Side-chain changes in a minibinder against the cell division protein ZapA

A tyrosine stands partway along a helix of ZapA from Syntrophomonadaceae, its aromatic ring interrupting a row of leucines. Acidic and basic residues border this row, and together they form much of the site for the 90-residue minibinder examined here.

Target sequence: MDRKSSQNINKVAVEIFNQVYIVKGTENIEYIEMLAAYVDRRMRMIEQRNHSLSVTKVAVLTALNLADEMNKLQEDYDDLVKALEEEKRNRTV

Starting binder: NVPSEEEIEALLRRVEELLRRLREVMATDPPEAIELIRELGEAGRIAVRGDISRPRKFVRELSSIVKEMRRKGASVEVIEAILDAVKGLR

This is the structural model for those sequences.
Amino acid sequence: MDRKSSQNINKVAVEIFNQVYIVKGTENIEYIEMLAAYVDRRMRMIEQRNHSLSVTKVAVLTALNLADEMNKLQEDYDDLVKALEEEKRNRTV
Amino acid sequence: NVPSEEEIEALLRRVEELLRRLREVMATDPPEAIELIRELGEAGRIAVRGDISRPRKFVRELSSIVKEMRRKGASVEVIEAILDAVKGLR
């Protein structure tokens, strides 16, 4: 989609781990709310494992866990595509 | 629109059923397998939004299916359908 007009910037108030944030962006509001709920859930999972962690440590550990899972997902996806392409080649020879 | 949690849970149950049926028919009924794969791709894209553990589980289940395809045999058309669905997840 080609746009020459000004972008609409949404401002969405979300609550994450008992704190309110204003998220700005061009994304759909319901999408931003879904992301906030997901991050909140992941932070509560980390806090549940160790109730003495500061909010800052919970947030950093949550970010590290998400980054780790994202990299592993990318690897699993790449491996799956490679396996399917190999199987396709084996069947078309 | 973003689906509700209830809609996501229903789609996840549907994905599990689709995966089960796909394993049953992928070697013996390519037309049904292809239809299941198309439905699986659509349901999976919607159900996995916003939770990285769901895409990881989904990809691992598909990898298991690829291993079964090597043992059971599947037509090129079925393999192509899965590859198209997987590339649609990006």
């Amino acid at each position: 989609m080609d746009r020459k007009s000004s972008q609409n910037i949404n401002k969405v108030a979300v609550e994450i781990f008992n704190q309110v944030y204003i998220v700005k962006g061009t994304e759909n509001i319901e999408y931003i709310e879904m992301l906030a709920a997901y991050v909140d859930r992941r932070m509560r999972m980390i806090e549940q494992r160790n109730h003495s962690l500061s909010v800052t440590k919970v947030a950093v550990l949550t970010a590290l866990n998400l980054a780790d899972e994202m990299n592993k997902l990318q690897e699993d996806y790449d491996d799956l595509v490679k396996a399917l392409e190999e199987e396709k080649r084996n069947r078309t020879v | 629109n973003v689906p509700s949690e209830e809609e996501i849970e229903a789609l996840l149950r549907r994905v599990e059923e689709l995966l089960r049926r796909l394993r049953e028919v992928m070697a013996t009924d390519p037309p049904e397998a292809i239809e299941l794969i198309r439905e699986l791709g659509e349901a999976g894209r919607i159900a996995v939004r916003g939770d990285i553990s769901r895409p990881r589980k989904f990809v691992r289940e598909l990898s298991s299916i690829v291993k079964e395809m090597r043992r059971k045999g599947a037509s090129v058309e079925v393999i192509e359908a899965i590859l198209d669905a997987v590339k649609g997840l990006r």

Every structure and every judgment of binding below comes from prediction, and none has been measured. In the starting design, binder helices 3 and 4 lie along target L73, Y77, L80 and L84. At one end, binder loops reach target Y31, M34 and Y38, and at the other, the turn between the two helices meets target R91. Each candidate is made from the current lead and compared with it, beginning with the starting design.

The first candidate carries V86R, replacing a helix 4 valine that rests against target Y77, L80 and L84. The change is expected to reduce affinity sharply. The model finds no reliable placement for the binder, probably because a long, charged side chain is ill suited to this compact nonpolar patch.

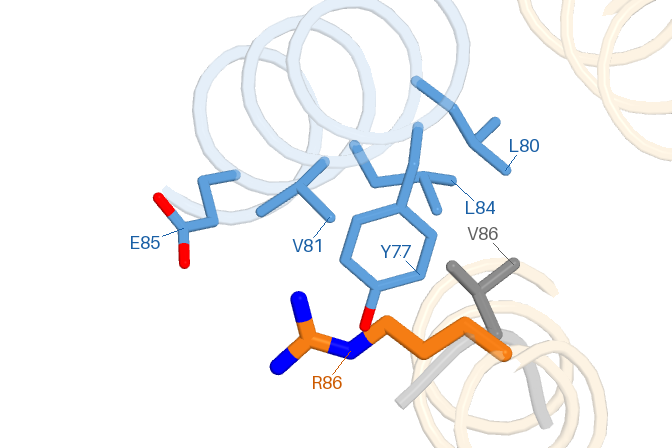
V86R beside target Y77, L80 and L84, with the old side chain in gray, the new one in orange and target residues in blue. Here and below, any dashes link polar atoms that lie close in one sampled model; only those that persist from model to model count as bonds in the text.

M69W/V76D/R90L alters a methionine with a backbone hydrogen bond to target R91, a valine against target R91 and T92, and an arginine on target Y77. This candidate is a far poorer predicted binder. Its position on the target is too uncertain to yield contacts, and the effects of added bulk and altered charge cannot be separated.

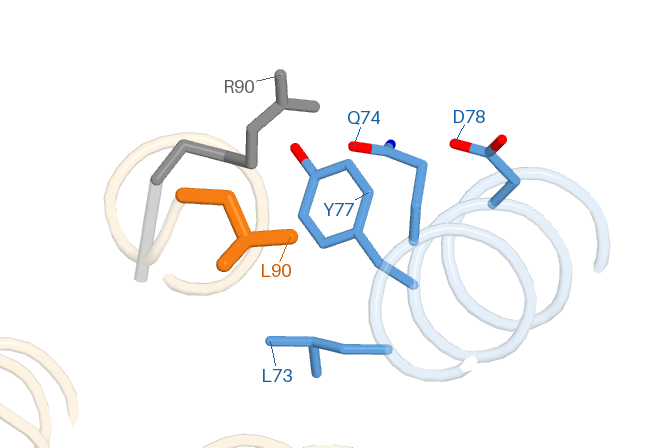
R90L with target L73, Q74, Y77 and D78.

S53V changes a serine near the start of helix 3 that only grazes target Y38. The predicted effect is negative. The valine makes no lasting contact, and binder I52 loses its packing on target E69 and L73. Binder R54 gains a salt bridge to target E69 but also approaches the positive target R42. A branched nonpolar residue here may shift the end of the helix unfavorably.

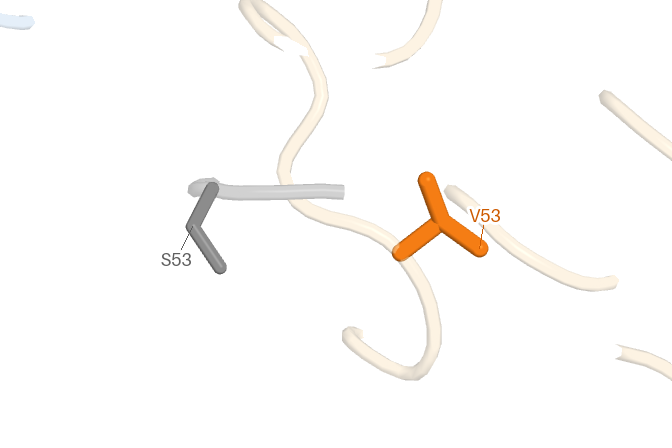
S53V with the old binder laid onto the new pose and no target residue near enough to draw.

In V59L/I82N/R90H, the original valine touches target D76 and L80, the isoleucine target L84, and the arginine target Y77. By the model, the candidate is much less likely to bind. No dependable complex emerges. Placing a polar asparagine against a leucine is one plausible cost, although either accompanying change could contribute.

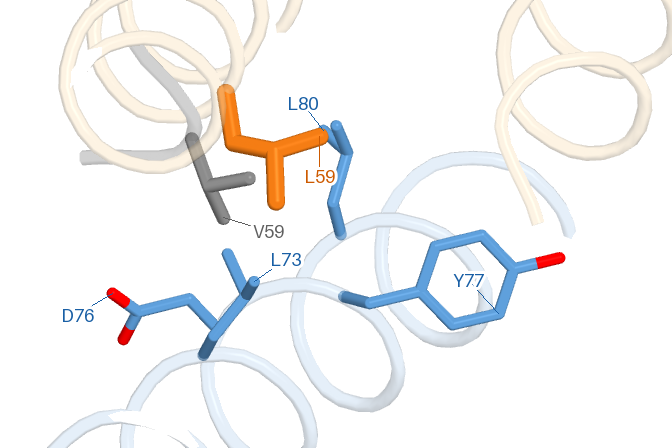
V59L among target L73, D76, Y77 and L80.

R56K/L62Q/I79T spans both contact helices: binder R56 lies against target K72 and L73, binder L62 against target L80, and binder I79 against target E87, K88 and R91. A large reduction in affinity is expected, and the binder's placement becomes uncertain. Glutamine and threonine both make nonpolar contact positions more polar, which may weaken packing, but neither is tested alone.

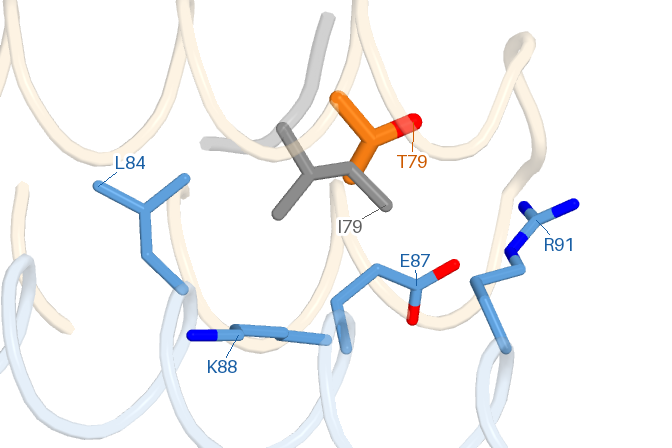
I79T near target L84, E87, K88 and R91, with the variant laid onto the earlier design's pose.

L62F/V86R/R90Y replaces three residues that together cover target Y77, L80 and L84. The predicted effect is strongly negative, with no well-defined binding arrangement. Since V86R has this result by itself, the arginine is a sufficient explanation. The two aromatic residues do not rescue it, and their own merits remain unknown.

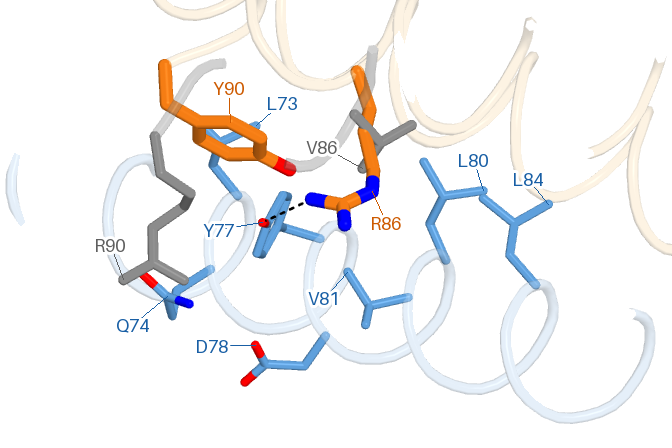
V86R and R90Y with target residues including L73, Y77, L80 and L84.

P55A exchanges the helix 3 proline that sits against target L73. This candidate is a far better predicted binder and becomes the current lead. Alanine touches the same leucine, and binder R70 gains packing on target E87, a difference that hardly explains so large an effect. The likelier cause lies in the backbone: proline lacks an amide hydrogen and restricts local geometry, whereas alanine readily adopts a regular helix.

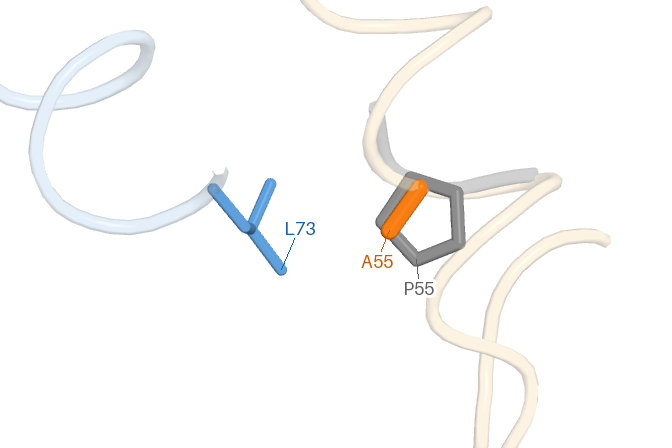
P55A next to target L73.

With A55 carried forward, R49E/D51E/V59R changes a loop arginine on target Y31, a loop aspartate that touches target Y38 and pairs with target R41, and the valine on target D76 and L80. The combination is expected to reduce affinity greatly. Binder E51 keeps the salt bridge but leaves the tyrosine, while binder E49 scarcely reaches target Y31. Binder R59 contacts target D76 and Y77 but not L80. Packing thus erodes at all three positions, and each may share in the loss.

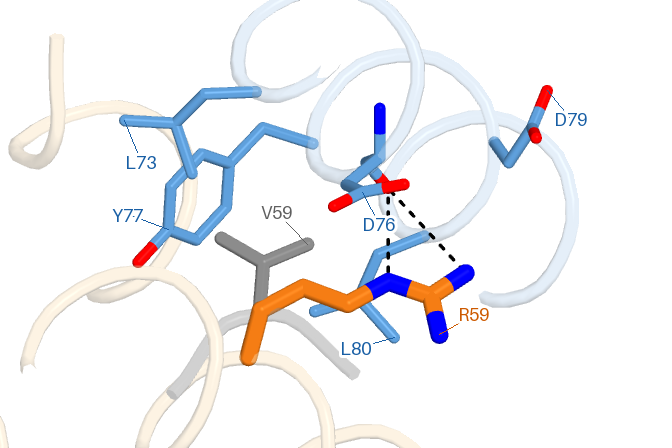
V59R with target L73, D76, Y77, D79 and L80.

R56E/V66M/R90I removes an arginine that, in the current lead, forms a salt bridge with target D76 while touching target K72 and L73. It also replaces the valine on target A83 and L84 and the arginine on target Y77. The model rates binding as much less likely. Binder E56 now sits near the like charge of target D76, binder M66 trades target L84 for L80, and binder I90 touches target L73 and Y77. Repulsion is a reasonable suspect, though the backbone hydrogen bond between binder M69 and target R91 also disappears.

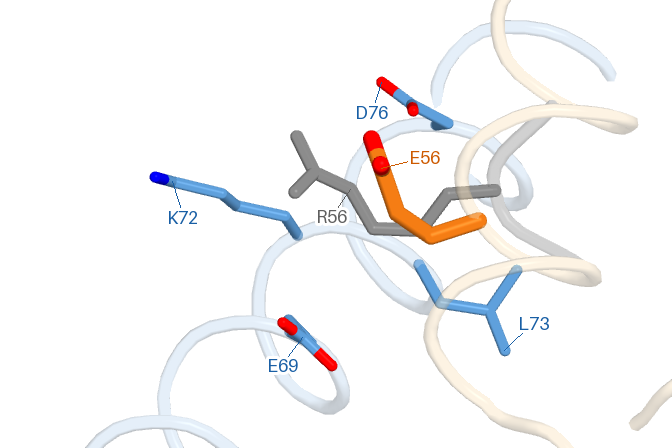
R56E among target E69, K72, L73 and D76.

I79E acts on the helix 4 isoleucine that lies among target E87, K88 and R91. The result is a poorer predicted binder. The glutamate gives up that packing and sits close to the negative target E87, while binder V86 loses contact with target L84. Although these target neighbors have charged tips, their carbon-rich stems appear to favor a nonpolar partner.

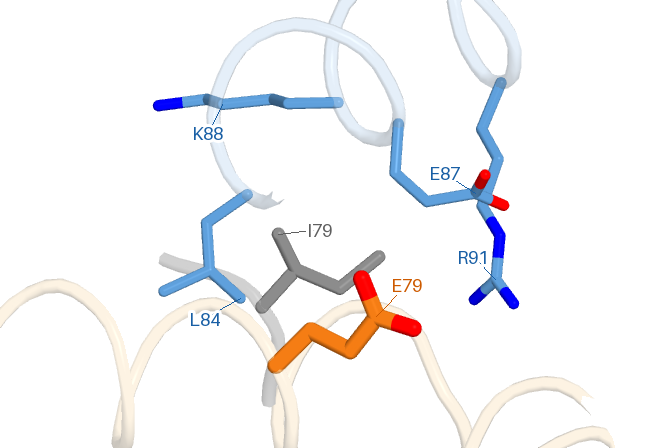
I79E with target L84, E87, K88 and R91.

A55V enlarges the alanine facing target L73. Predicted affinity is essentially unchanged, and the current lead keeps alanine. Valine meets the same leucine, while elsewhere binder I79 gains target L84 and binder V86 loses a backbone hydrogen bond to target Y77. The tie suggests that the earlier gain owes more to removing proline than to alanine itself.

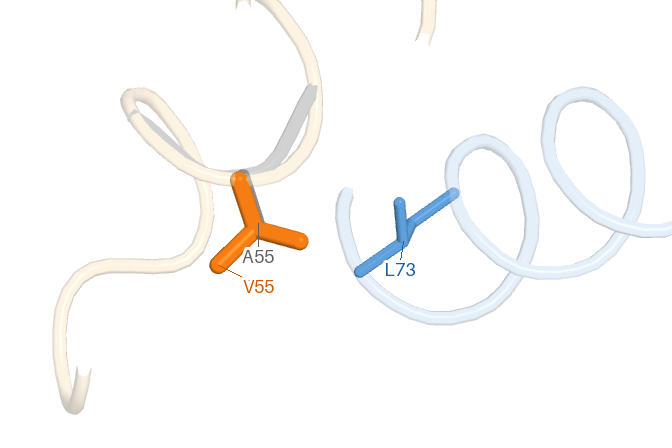
A55V next to target L73.

L19M/S63R/I82L combines a helix 1 leucine without regular target contact, a serine that just brushes target L80, and the isoleucine on target L84. The predicted effect is neutral, and the changes are not retained. Binder M19 remains off the interface, binder R63 reaches target D79 and L80, and binder L82 preserves the contact with target L84. A similar nonpolar residue seems acceptable at position 82, and the added arginine contacts bring no evident net benefit.

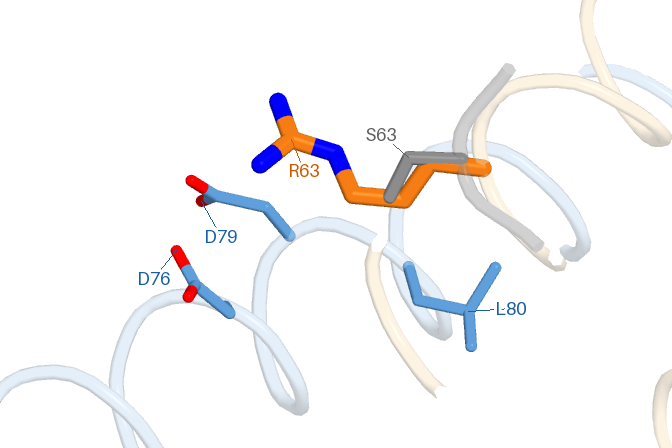
S63R near target D76, D79 and L80.

In I52T/R70Q/E77D, the isoleucine lies on target E69 and M70 and has a backbone hydrogen bond to target Y38. The arginine pairs with target E87, and the glutamate has no consistent partner. By the model, this candidate is about as likely to bind as the current lead, which stands. Binder T52 keeps the backbone bond and adds hydrogen bonds to target Y38 and E69, binder Q70 loses the salt bridge, and binder D77 stays out of contact. The new polar bonds may offset the losses, or the lost contacts may matter little.

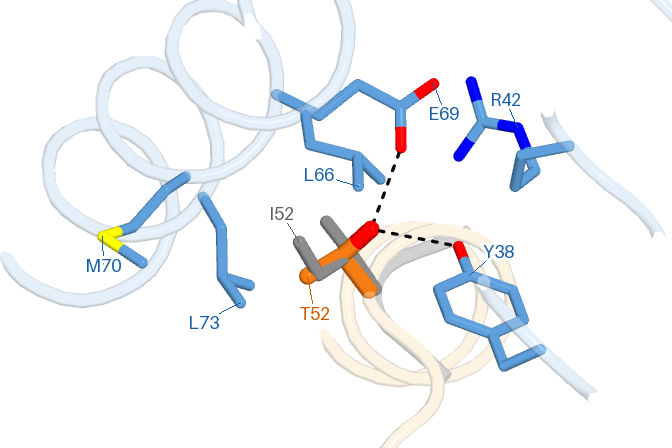
I52T with target residues including Y38, E69 and M70.

I52M/G73D/V76N changes the same isoleucine, a loop glycine at the fringe of target R91, and the valine on target R91 and T92. These changes are expected to reduce affinity. Binder M52 nevertheless extends its packing to target L66 and binder D73 forms a salt bridge with target R91, while binder N76 loses target T92. The contacts do not readily explain the result, though replacing a flexible glycine could strain the turn.

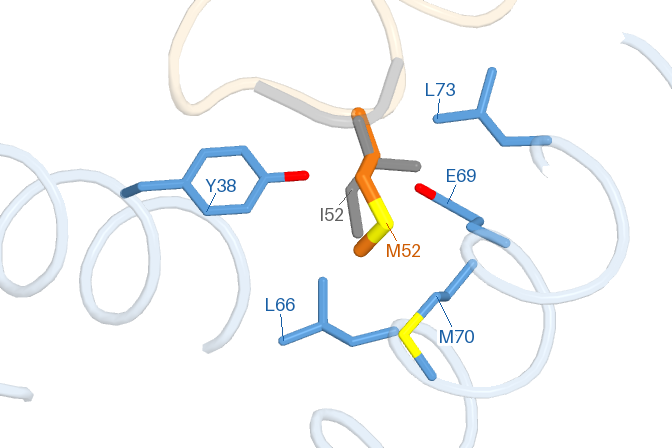
I52M among target Y38, L66, E69, M70 and L73.

S53R/A74G/E77R replaces a serine that now hydrogen-bonds to target E69, a loop alanine in marginal contact with target R91, and the noncontacting helix 4 glutamate. The predicted effect is positive, and all three changes pass into the current lead. Binder R53 lies against target E69 and forms a salt bridge with it, despite the nearby target R42. Binder G74 makes a backbone hydrogen bond to target R91, and binder R77 finds no steady partner. Binder I79 shifts from target R91 to L84, and binder E80 loses its salt bridge to target K88. The new charge pair, which valine at 53 cannot offer, and a more accommodating turn are both plausible causes, but neither is isolated.

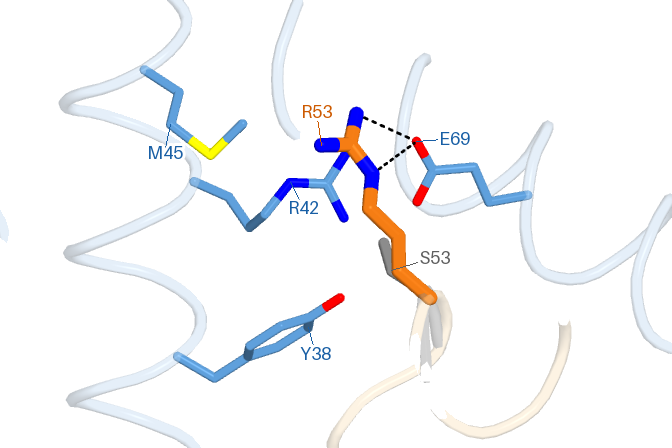
S53R with target Y38, R42, M45 and E69.

I79V/I82W/V86Y alters three helix 4 residues that all touch target L84, with the first also on target E87 and K88 and the third on target Y77 and L80. The candidate is a much poorer predicted binder. Binder V79 and W82 keep their predecessors' partners, but binder Y86 retains only the backbone hydrogen bond to target Y77, and binder V59 loses target L80. Taken with V86R, this suggests that position 86 has little room for a large side chain, although the tryptophan may add crowding.

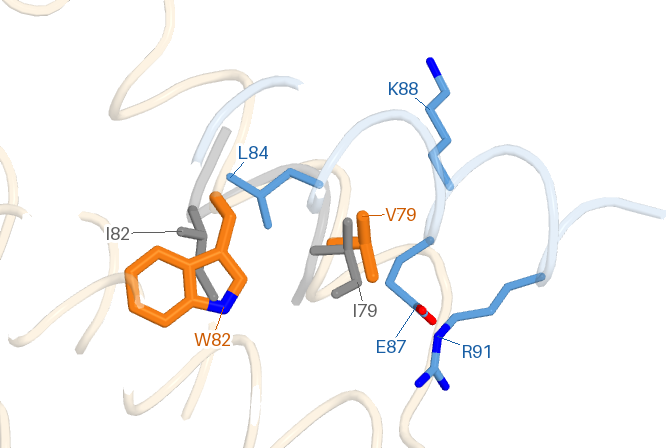
I79V and I82W beside target L84, E87, K88 and R91.

R70Y/I79Y/K87N replaces the arginine paired with target E87, the isoleucine on target L84, E87 and K88, and the lysine paired with target E85. Binding is less likely, by the model. Both salt bridges vanish, leaving binder Y70 resting on target E87 and binder N87 hydrogen-bonded to target Y77. Binder Y79 touches target E87 and R91 but no longer L84 or K88. Lost charge pairing and a poorer fit of the ring at 79 could each contribute.

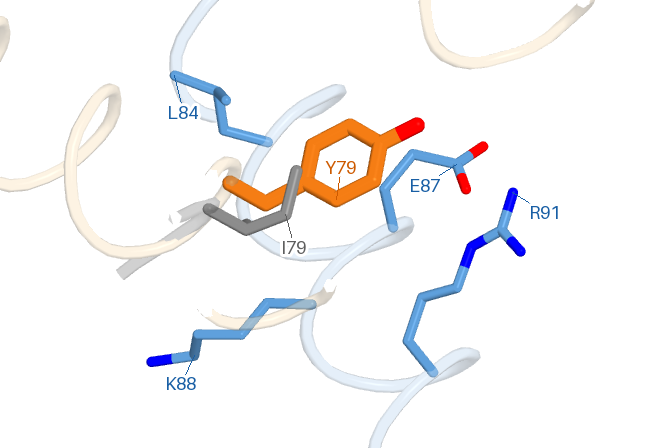
I79Y among target L84, E87, K88 and R91.

R56M changes the arginine that lies on target K72 and L73 and pairs with target D76. No appreciable change in affinity is expected, and the arginine stays. Methionine forgoes the salt bridge but contacts target E69 and L73. A long neutral side chain apparently suffices, so any cost of the earlier glutamate is unlikely to arise simply from losing the positive charge.

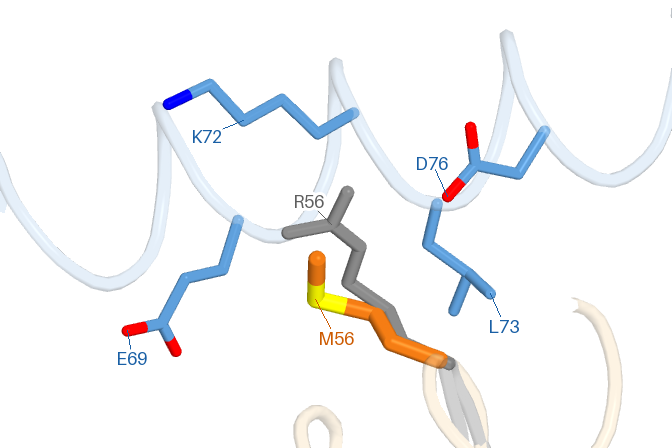
R56M with target E69, K72, L73 and D76.

The best design overall carries S53R/P55A/A74G/E77R. It is a far better predicted binder than the starting design, and its interface is modelled with confidence.

Final binder: NVPSEEEIEALLRRVEELLRRLREVMATDPPEAIELIRELGEAGRIAVRGDIRRARKFVRELSSIVKEMRRKGGSVRVIEAILDAVKGLR

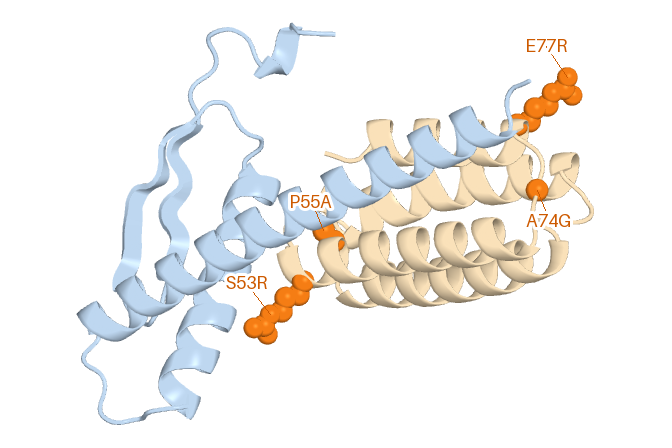
The whole final complex, with the target in pale blue, the binder in pale orange and side chains that differ from the start as orange spheres.

Against this target, the predictions favor a nonpolar face of moderately sized side chains along target L73, Y77, L80 and L84, supplied by binder A55, V59, L62, V66, I79, I82, L83 and V86. Single changes give the firmest guidance: alanine or valine over proline at binder position 55, valine over arginine at 86, and isoleucine over glutamate at 79. Support for the other positions rests on combined changes or on modelled contacts alone.

Around this face, the favored design places binder D51 opposite target R41, binder R53 opposite target E69, binder R56 and R60 opposite target D76, and binder K87 opposite target E85. Backbone hydrogen bonds to target Y38 and R91 mark the two ends. Some salt bridges, notably those of binder R56 and R70, appear dispensable, and extra contacts do not guarantee a predicted gain. The predictions argue against charged, polar or bulky aromatic replacements within the nonpolar face, against valine at binder position 53, and against acidic side chains facing target E87 or, less certainly, target D76.